A helical minibinder against a Streptomyces primase/polymerase domain

The starting design is a 65-residue minibinder with three helices, set against the N-terminal domain of a bifunctional DNA primase/polymerase from Streptomyces. All structures and effects on binding here are computed from a model of the interface, not measured.

Target sequence: MSSTPNVTRVTPDGAAWLASAGTYPPYTSAPAALPCGTVFDVVSAPVVFGRRMLDRLWEEGPGSGPVAMSRGRMLLFCAPGTAHRLPSLLAWEEWGSHRAAAVPPLLCHGTGDAVTVPSPDGGDTCGGPRWVVAPDARRPWLPGPEVLLWAAVRAARTAVRISIFPPADEDAKVYDVSRRR

Starting design: NMSIDEQIKDVYAQWRAIKQKYRKKYQKLIPPAQLHKYFSKADKKEFRRLREEFTRLLDEKRAQQ

Predicted complex (target, then binder):
């Protein structure tokens, strides 16, 4: 008997949430194109980097909203308005740190964009899109731009902490802005 | 009266406590992104409240800048 929930299957409440964005074709048994900008935005990351962001969000942060994967990219569902804000936040962060090369291009989908989401049953992924964190509520929690910036910065640090840094001081060294006194 | 930064740290500590309870319960066998699926109904509700409070505090902090 399995005690593990089927995390790739969209619940009826999750499907209702996705449908509230305006599906085409109807979201019943197949992938659907969903408009961004009103109910949610989407941030698209390369799959390896997106996995690191997801790990940071759940290990150390507030967790994620819904997450899908398609054609080598991880689609992070986020609060409406995130696609407008996040690019400038990332640009400012790259200017102020040595992490610029470690954050790969993130594609931000907002008003005027659409994304294709996996079928509601999670289905056989035979190269098609699949849910990594399926929506399971009528109003799932959605991270905003500052949460995704935080995750991207931490994911980038994970990629560059490979040589000689001391393990005990990693957070203090990297986030030494805590000297606000 | 706690500062916004102190309130944020408090929210962080509270949701970490919920997550750690389930990591101990399942002996770290469940990947972090899946852990929330195992939360009790009460803990799912409390986790959601904390995430909403976190969002409110971040918005409030940004408005003060």
């Amino acid at each position: 008997m399995s005690s593990t929930p089927n995390v790739t299957r969209v619940t009826p409440d999750g499907a209702a949430w996705l449908a509230s964005a305006g599906t085409y074709p109807p979201y019943t048994s197949a992938p659907a194109a969903l408009p961004c900008g009103t109910v949610f935005d989407v941030v698209s990351a390369p799959v390896v980097f997106g996995r690191r962001m997801l790990d940071r969000l759940w290990e150390e942060g507030p967790g994620s909203g819904p997450v899908a994967m398609s054609r080598g990219r991880m689609l992070l569902f986020c609060a409406p308005g995130t696609a407008h804000r996040l690019p400038s936040l990332l640009a400012w962060e790259e200017w102020g740190s040595h992490r610029a090369a470690a954050v790969p291009p993130l594609l931000c989908h907002g008003t005027g964009d659409a994304v294709t989401v996996p079928s509601p049953d999670g289905g056989d992924t035979c190269g098609g899109p699949r849910w990594v964190v399926a929506p399971d509520a009528r109003r799932p929690w959605l991270p905003g731009p500052e949460v995704l910036l935080w995750a991207a910065v931490r994911a980038a640090r994970t990629a560059v902490r490979i040589s000689i840094f001391p393990p005990a001081d990693e957070d203090a060294k990297v986030y030494d802005v805590s000297r606000r006194r | 009266n706690m500062s916004i930064d102190e309130q944020i740290k408090d929210v962080y500590a509270q949701w970490r406590a919920i997550k750690q309870k389930y990591r101990k319960k399942y002996q770290k066998l469940i990947p972090p992104a899946q852990l929330h699926k195992y939360f009790s109904k009460a803990d799912k509700k409390e986790f959601r409240r904390l995430r909403e409070e976190f969002t409110r505090l971040l918005d409030e902090k940004r408005a003060q800048q």

On binder helix 1, W15 and K19 hydrogen-bond to the target backbone around W58 and G61. On helix 2, A33 and H36 rest against target W58, and K37 forms a salt bridge with target D136. Helix 3 lays F47 against target W58 and P62, R48 and R51 against target W141, and F54 and L58 against target V147, while R62 pairs with target E146. Each design below mutates the current lead, the best binder up to that point.

1. W15T, Y38S and R51F together give a design that is expected to be a much weaker binder than the start. Binder W15 originally hydrogen-bonds to the backbone of target G61, and binder R51 to that of target P62 and S64, while Y38 has no steady partner. The variant cannot be placed reliably, but threonine is probably too short to replace the indole, and a phenylalanine side chain cannot donate hydrogen bonds.

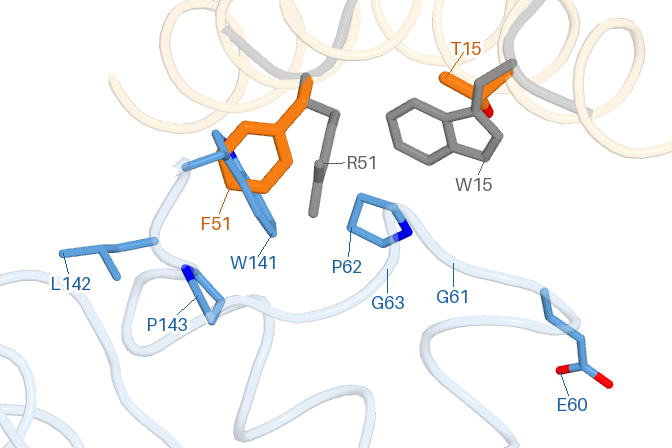
R51F and W15T are overlaid on the starting pose near target G61, P62 and W141, with old side chains gray, new ones orange and target residues blue. The close-ups each come from a single predicted structure, whose polar contacts are dashed; some don't hold up in repeat predictions, and the text doesn't count them.

2. With F47D alone, the modelled interaction gets much weaker. The binder's phenyl ring lies against target W58 and P62, and no dependable pose emerges with aspartate. A small, charged group plausibly gives up both nonpolar contact and its own hydration on approaching these rings.

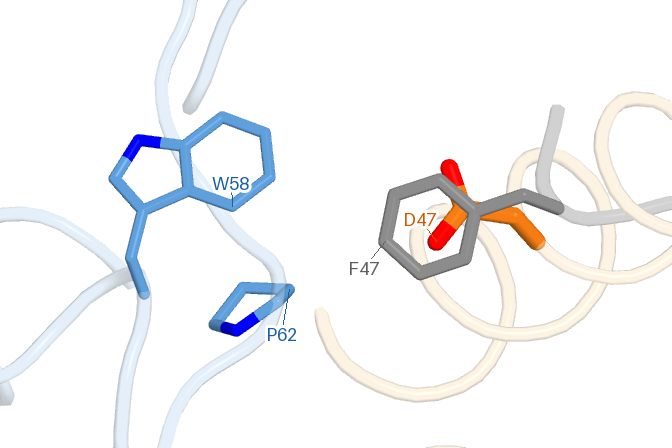
F47D is shown beside target W58 and P62.

3. Combining A33Y, F47L and R51L also weakens predicted binding sharply. The new contacts are uncertain. Tyrosine may crowd target W58 where alanine fits, L47 may cover it less well, and L51 cannot keep arginine's hydrogen bonds to the target backbone. Any of the three could be responsible.

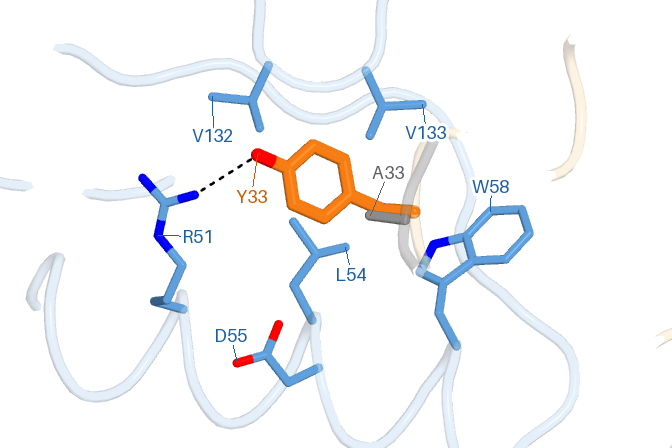
A33Y is shown among target L54, D55, W58 and V133.

4. The design carrying K9Q, R23N and E52Q is expected to be a weaker binder. In the current lead, K9 has no steady target contact, and R23 and E52 only graze target E59 and W141, respectively. The variant's placement is unresolved, and these marginal contacts do not explain the loss.

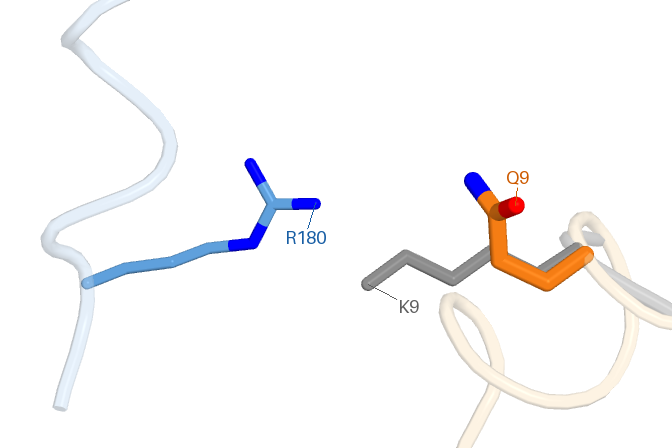
K9Q is superimposed on the starting pose, with target R180 drawn.

5. R62Y makes the modelled interaction weaker. Binder R62 forms a salt bridge with target E146, although it also lies near the like-charged target R85. Tyrosine yields no trustworthy pose, but the result suggests that the ion pair is worth more than relief from the repulsion.

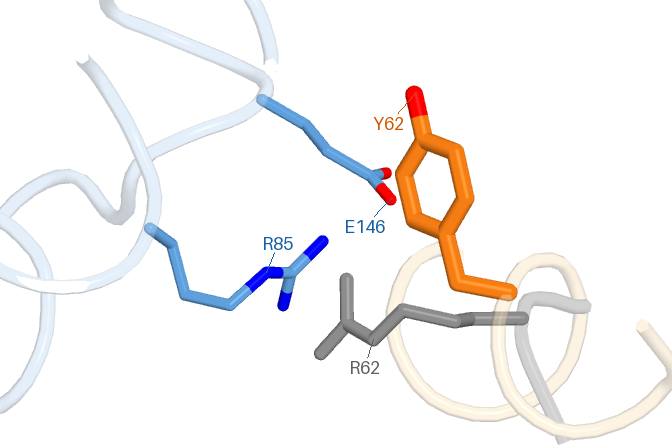
R62Y is laid onto the starting pose near target R85 and E146.

6. K19R, R51K and R62G produce a large drop in predicted binding. In the current lead, K19 and R51 hydrogen-bond to the target backbone between W58 and S64, and R62 supplies its salt bridge. No clear binding mode remains. Glycine removes a charge, while the other mutations keep charge but may misplace hydrogen-bond donors.

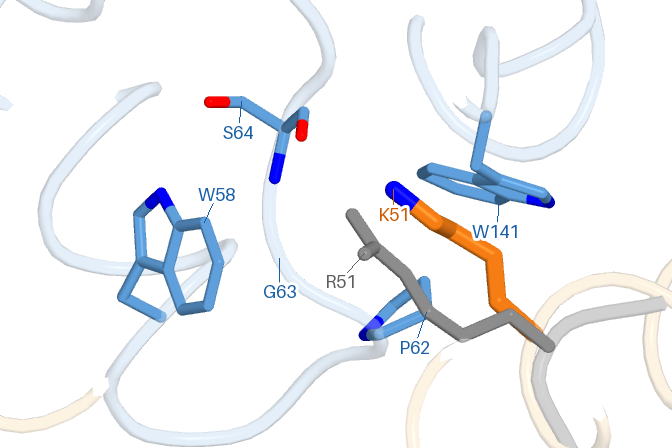
R51K is overlaid on the starting pose beside target P62, S64 and W141.

7. With R51Q, the design is expected to be a much stronger binder. Glutamine gives up arginine's hydrogen bond to target S64, keeps the bond to the P62 backbone and the contact with W141, and also settles against P62 itself. A shorter, neutral amide seems to suit a site that offers a backbone partner among nonpolar rings. This design becomes the current lead.

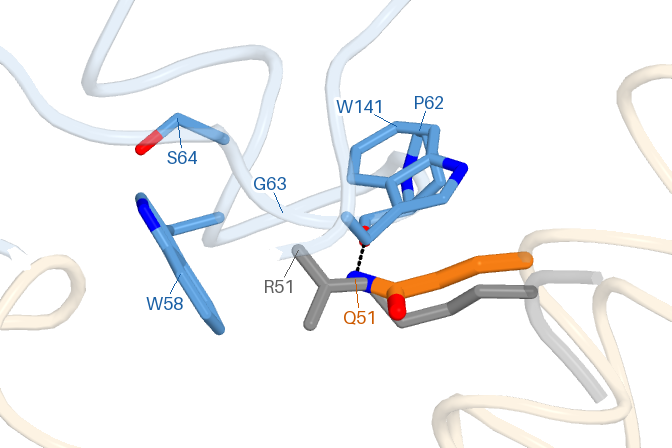
R51Q is shown with target W58, P62, S64 and W141.

8. When Y12I, P32W and Q51L are introduced, the modelled interaction gets much weaker. Binder L51 still touches target P62 and W141 but lacks the backbone hydrogen bond, and I12 loses tyrosine's bond to target W150. The binder shifts, with I12 meeting target F165 and P166, and W32 trading target W58 for A168. The new contacts apparently do not repay those lost.

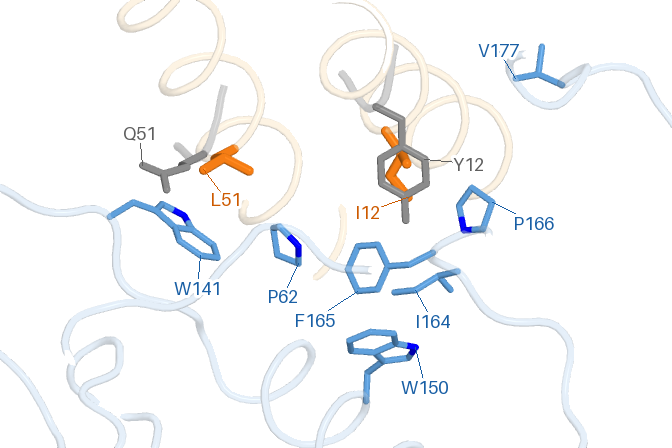
Y12I and Q51L are shown with target P62, W141, W150, F165 and P166.

9. P32I, Q34E and F47W leave predicted binding about the same. Binder W47 keeps the contacts with target W58 and P62 and adds a hydrogen bond to the P62 backbone. Meanwhile, binder E34 loses glutamine's bond to the target V132 backbone, and I32 lacks proline's contact with target E59. Gains and losses may cancel, and the mutations are not kept.

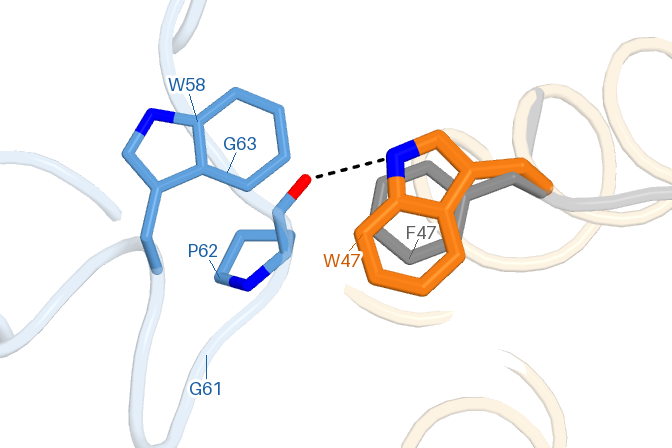
F47W is shown beside target W58, G61 and P62.

10. The combination of W15T, A33N and Q51Y is expected to give a far weaker binder. In the current lead, W15 bonds to the backbone of target E60 and G61, A33 fits against target L54 and W58, and Q51 bonds to the target P62 backbone. The variant has no reliable pose, though one possible cause is that tyrosine is too bulky for glutamine's place.

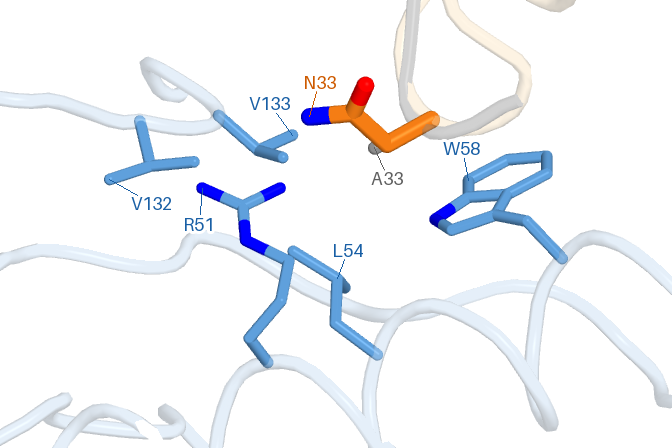
A33N is laid onto the current lead's pose near target L54, W58 and V133.

11. With W15M, K28G and D59I, the modelled interaction gets stronger. Binder M15 keeps contact with target P62 but loses tryptophan's backbone hydrogen bonds, while binder Y12 switches its bond from target W150 to the E59 backbone. Binder I59 rests against target E146, which aspartate only brushes, so removing a like charge may help. Binder loop position 28 has no steady contact in either form. The effects cannot be separated, and all three mutations enter the current lead.

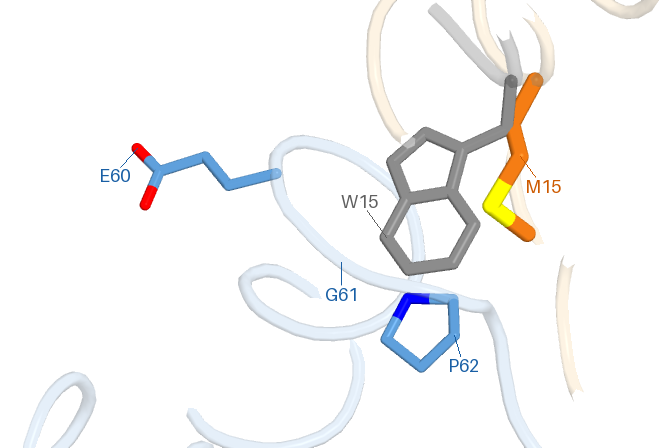
W15M is shown next to target E60, G61 and P62.

12. M15W, Y38V and Q51M greatly weaken predicted binding. In the current lead, M15 touches target P62, and Y38 lies along target T4, P5 and V7. The new arrangement is uncertain, but valine probably cannot span that stretch, and methionine, although close to glutamine in size, cannot donate its hydrogen bond.

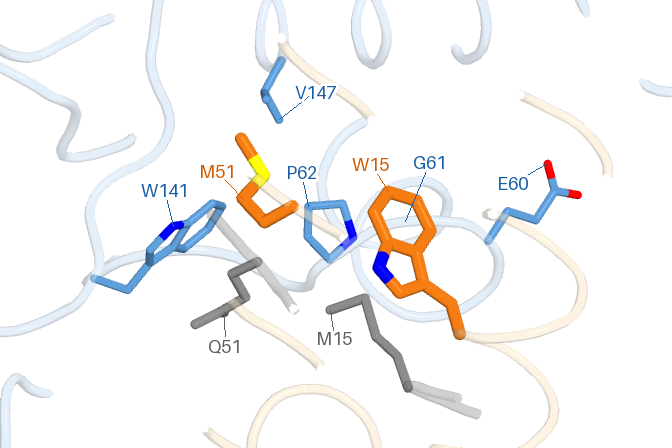
Q51M and M15W are shown with target G61, P62 and W141.

13. A design with Y38W, E52Y and R62D is expected to be a weaker binder. The pose moves, and binder Y52 gains hydrogen bonds to the backbone of target R139 and P140. However, binder W38 loses hold of the target's N-terminal stretch, and D62 loses the contact with target L89 and the salt bridge with target E93 that arginine makes in the current lead. These losses seem to outweigh the gain.

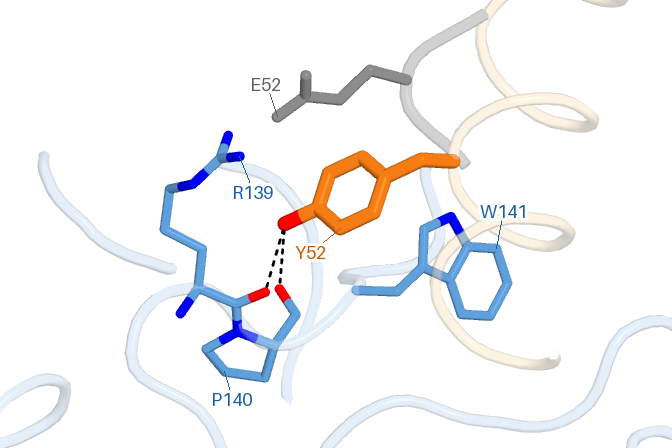
E52Y is shown beside target R139, P140 and W141.

14. Y12H, A33E and R48L make the modelled interaction stronger. Binder H12 hydrogen-bonds to the backbone of target E60 as well as E59. Binder E33 keeps alanine's contacts with target L54 and W58, reaches V133 and forms a salt bridge with the target's R51, despite the nearby negative charge of target D55. Binder L48 stays against target W141 without arginine's bond to the R139 backbone. The added polar contacts plausibly contribute, and all three mutations are carried forward.

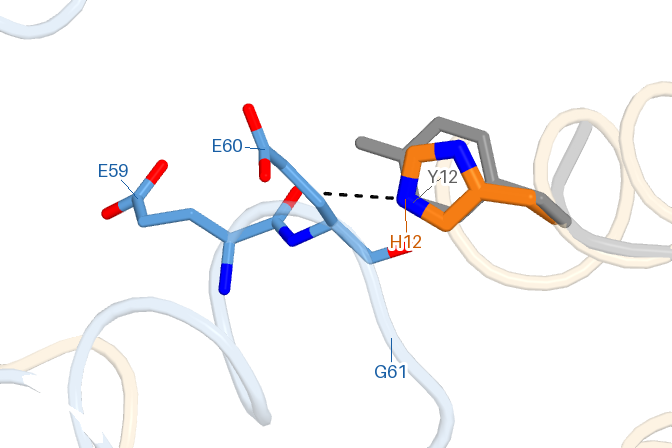
Y12H is shown with target E59, E60 and G61.

15. After E33G, Q34E and L48R, predicted binding is weaker. Binder G33 loses the salt bridge and all of glutamate's packing, while E34 gives up target V7 and the V132 backbone, only skimming T8. Binder R48 regains its bond to the target R139 backbone, which appears insufficient to offset a looser helix 2.

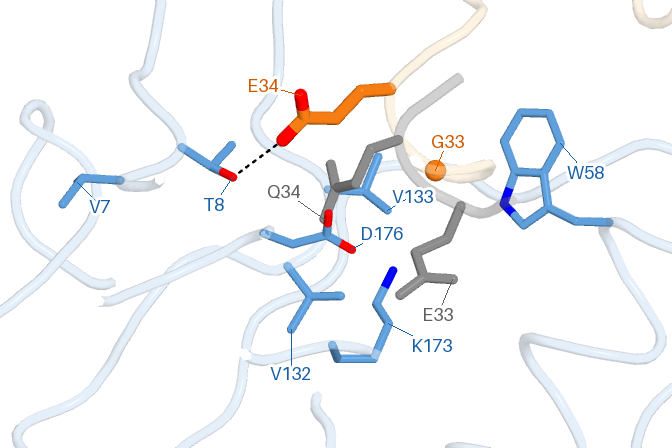
E33G and Q34E are shown with target V7, T8, W58, V132 and V133.

16. F47K alone is expected to give a weaker binder. Phenylalanine lies against target W58, whereas lysine finds no steady partner, and binder H12 also loses its bond to target E60. Taken with the aspartate result, this suggests that the site prefers a ring to a charge of either sign.

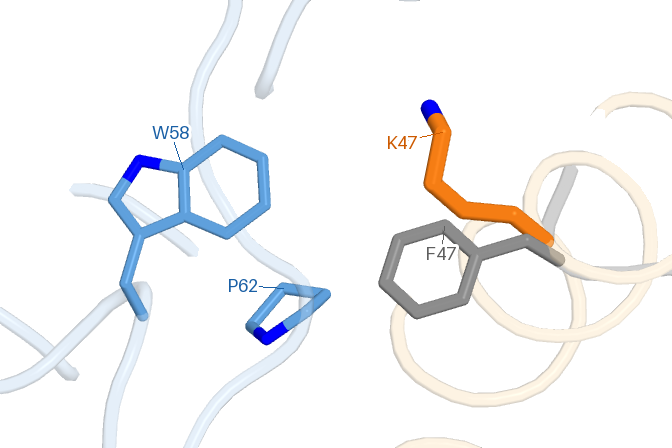
F47K is shown near target W58 and P62.

17. With H36N, E52D and F54Y, the modelled interaction is essentially unchanged. Binder N36 still touches target W58, D52 gains a hydrogen bond to target W141, and Y54 bonds to the target E60 backbone but leaves W150. Binder H12 loses its own bond to that E60 backbone, so the design seems mainly to exchange contacts. The current lead stands.

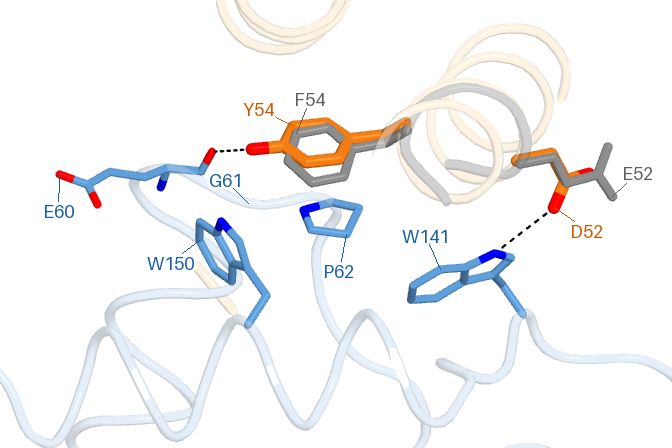
F54Y and E52D are shown with target E60, P62, W141 and W150.

The best design overall is design 14, which is expected to be a much stronger binder than the start. It carries Y12H, W15M, K28G, A33E, R48L, R51Q and D59I.

Final design: NMSIDEQIKDVHAQMRAIKQKYRKKYQGLIPPEQLHKYFSKADKKEFLRLQEEFTRLLIEKRAQQ

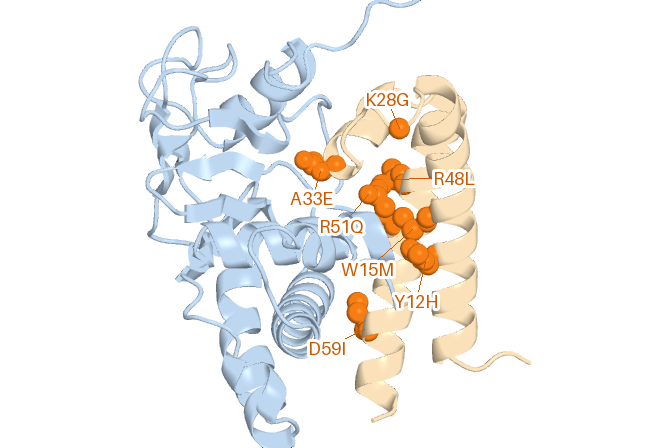
The final complex is shown with the target pale blue, the binder pale orange and the side chains that differ from the start as orange spheres.

The predictions favor a binder that covers target W58, P62 and W141 while hydrogen-bonding to the backbone from W58 to P62. Single mutations give the clearest guidance. Binder position 51 does best with glutamine, and position 47 with an aromatic ring, phenylalanine or possibly tryptophan. Position 62 prefers arginine, which can reach an acidic target residue, E146 at the start and E93 in the final design.

Grouped mutations give more tentative support to histidine at binder position 12, methionine at 15, glutamate at 33 facing target R51, and aliphatic side chains at 48 and 59. They also favor keeping binder Q34 and Y38 against the target's N-terminal stretch. The predictions argue against a charge at binder position 47 or loss of the positive charge at 62. Every design with threonine at 15, or with lysine or a nonpolar or aromatic side chain at 51, is also predicted to bind much more weakly, although each of those carries other mutations too.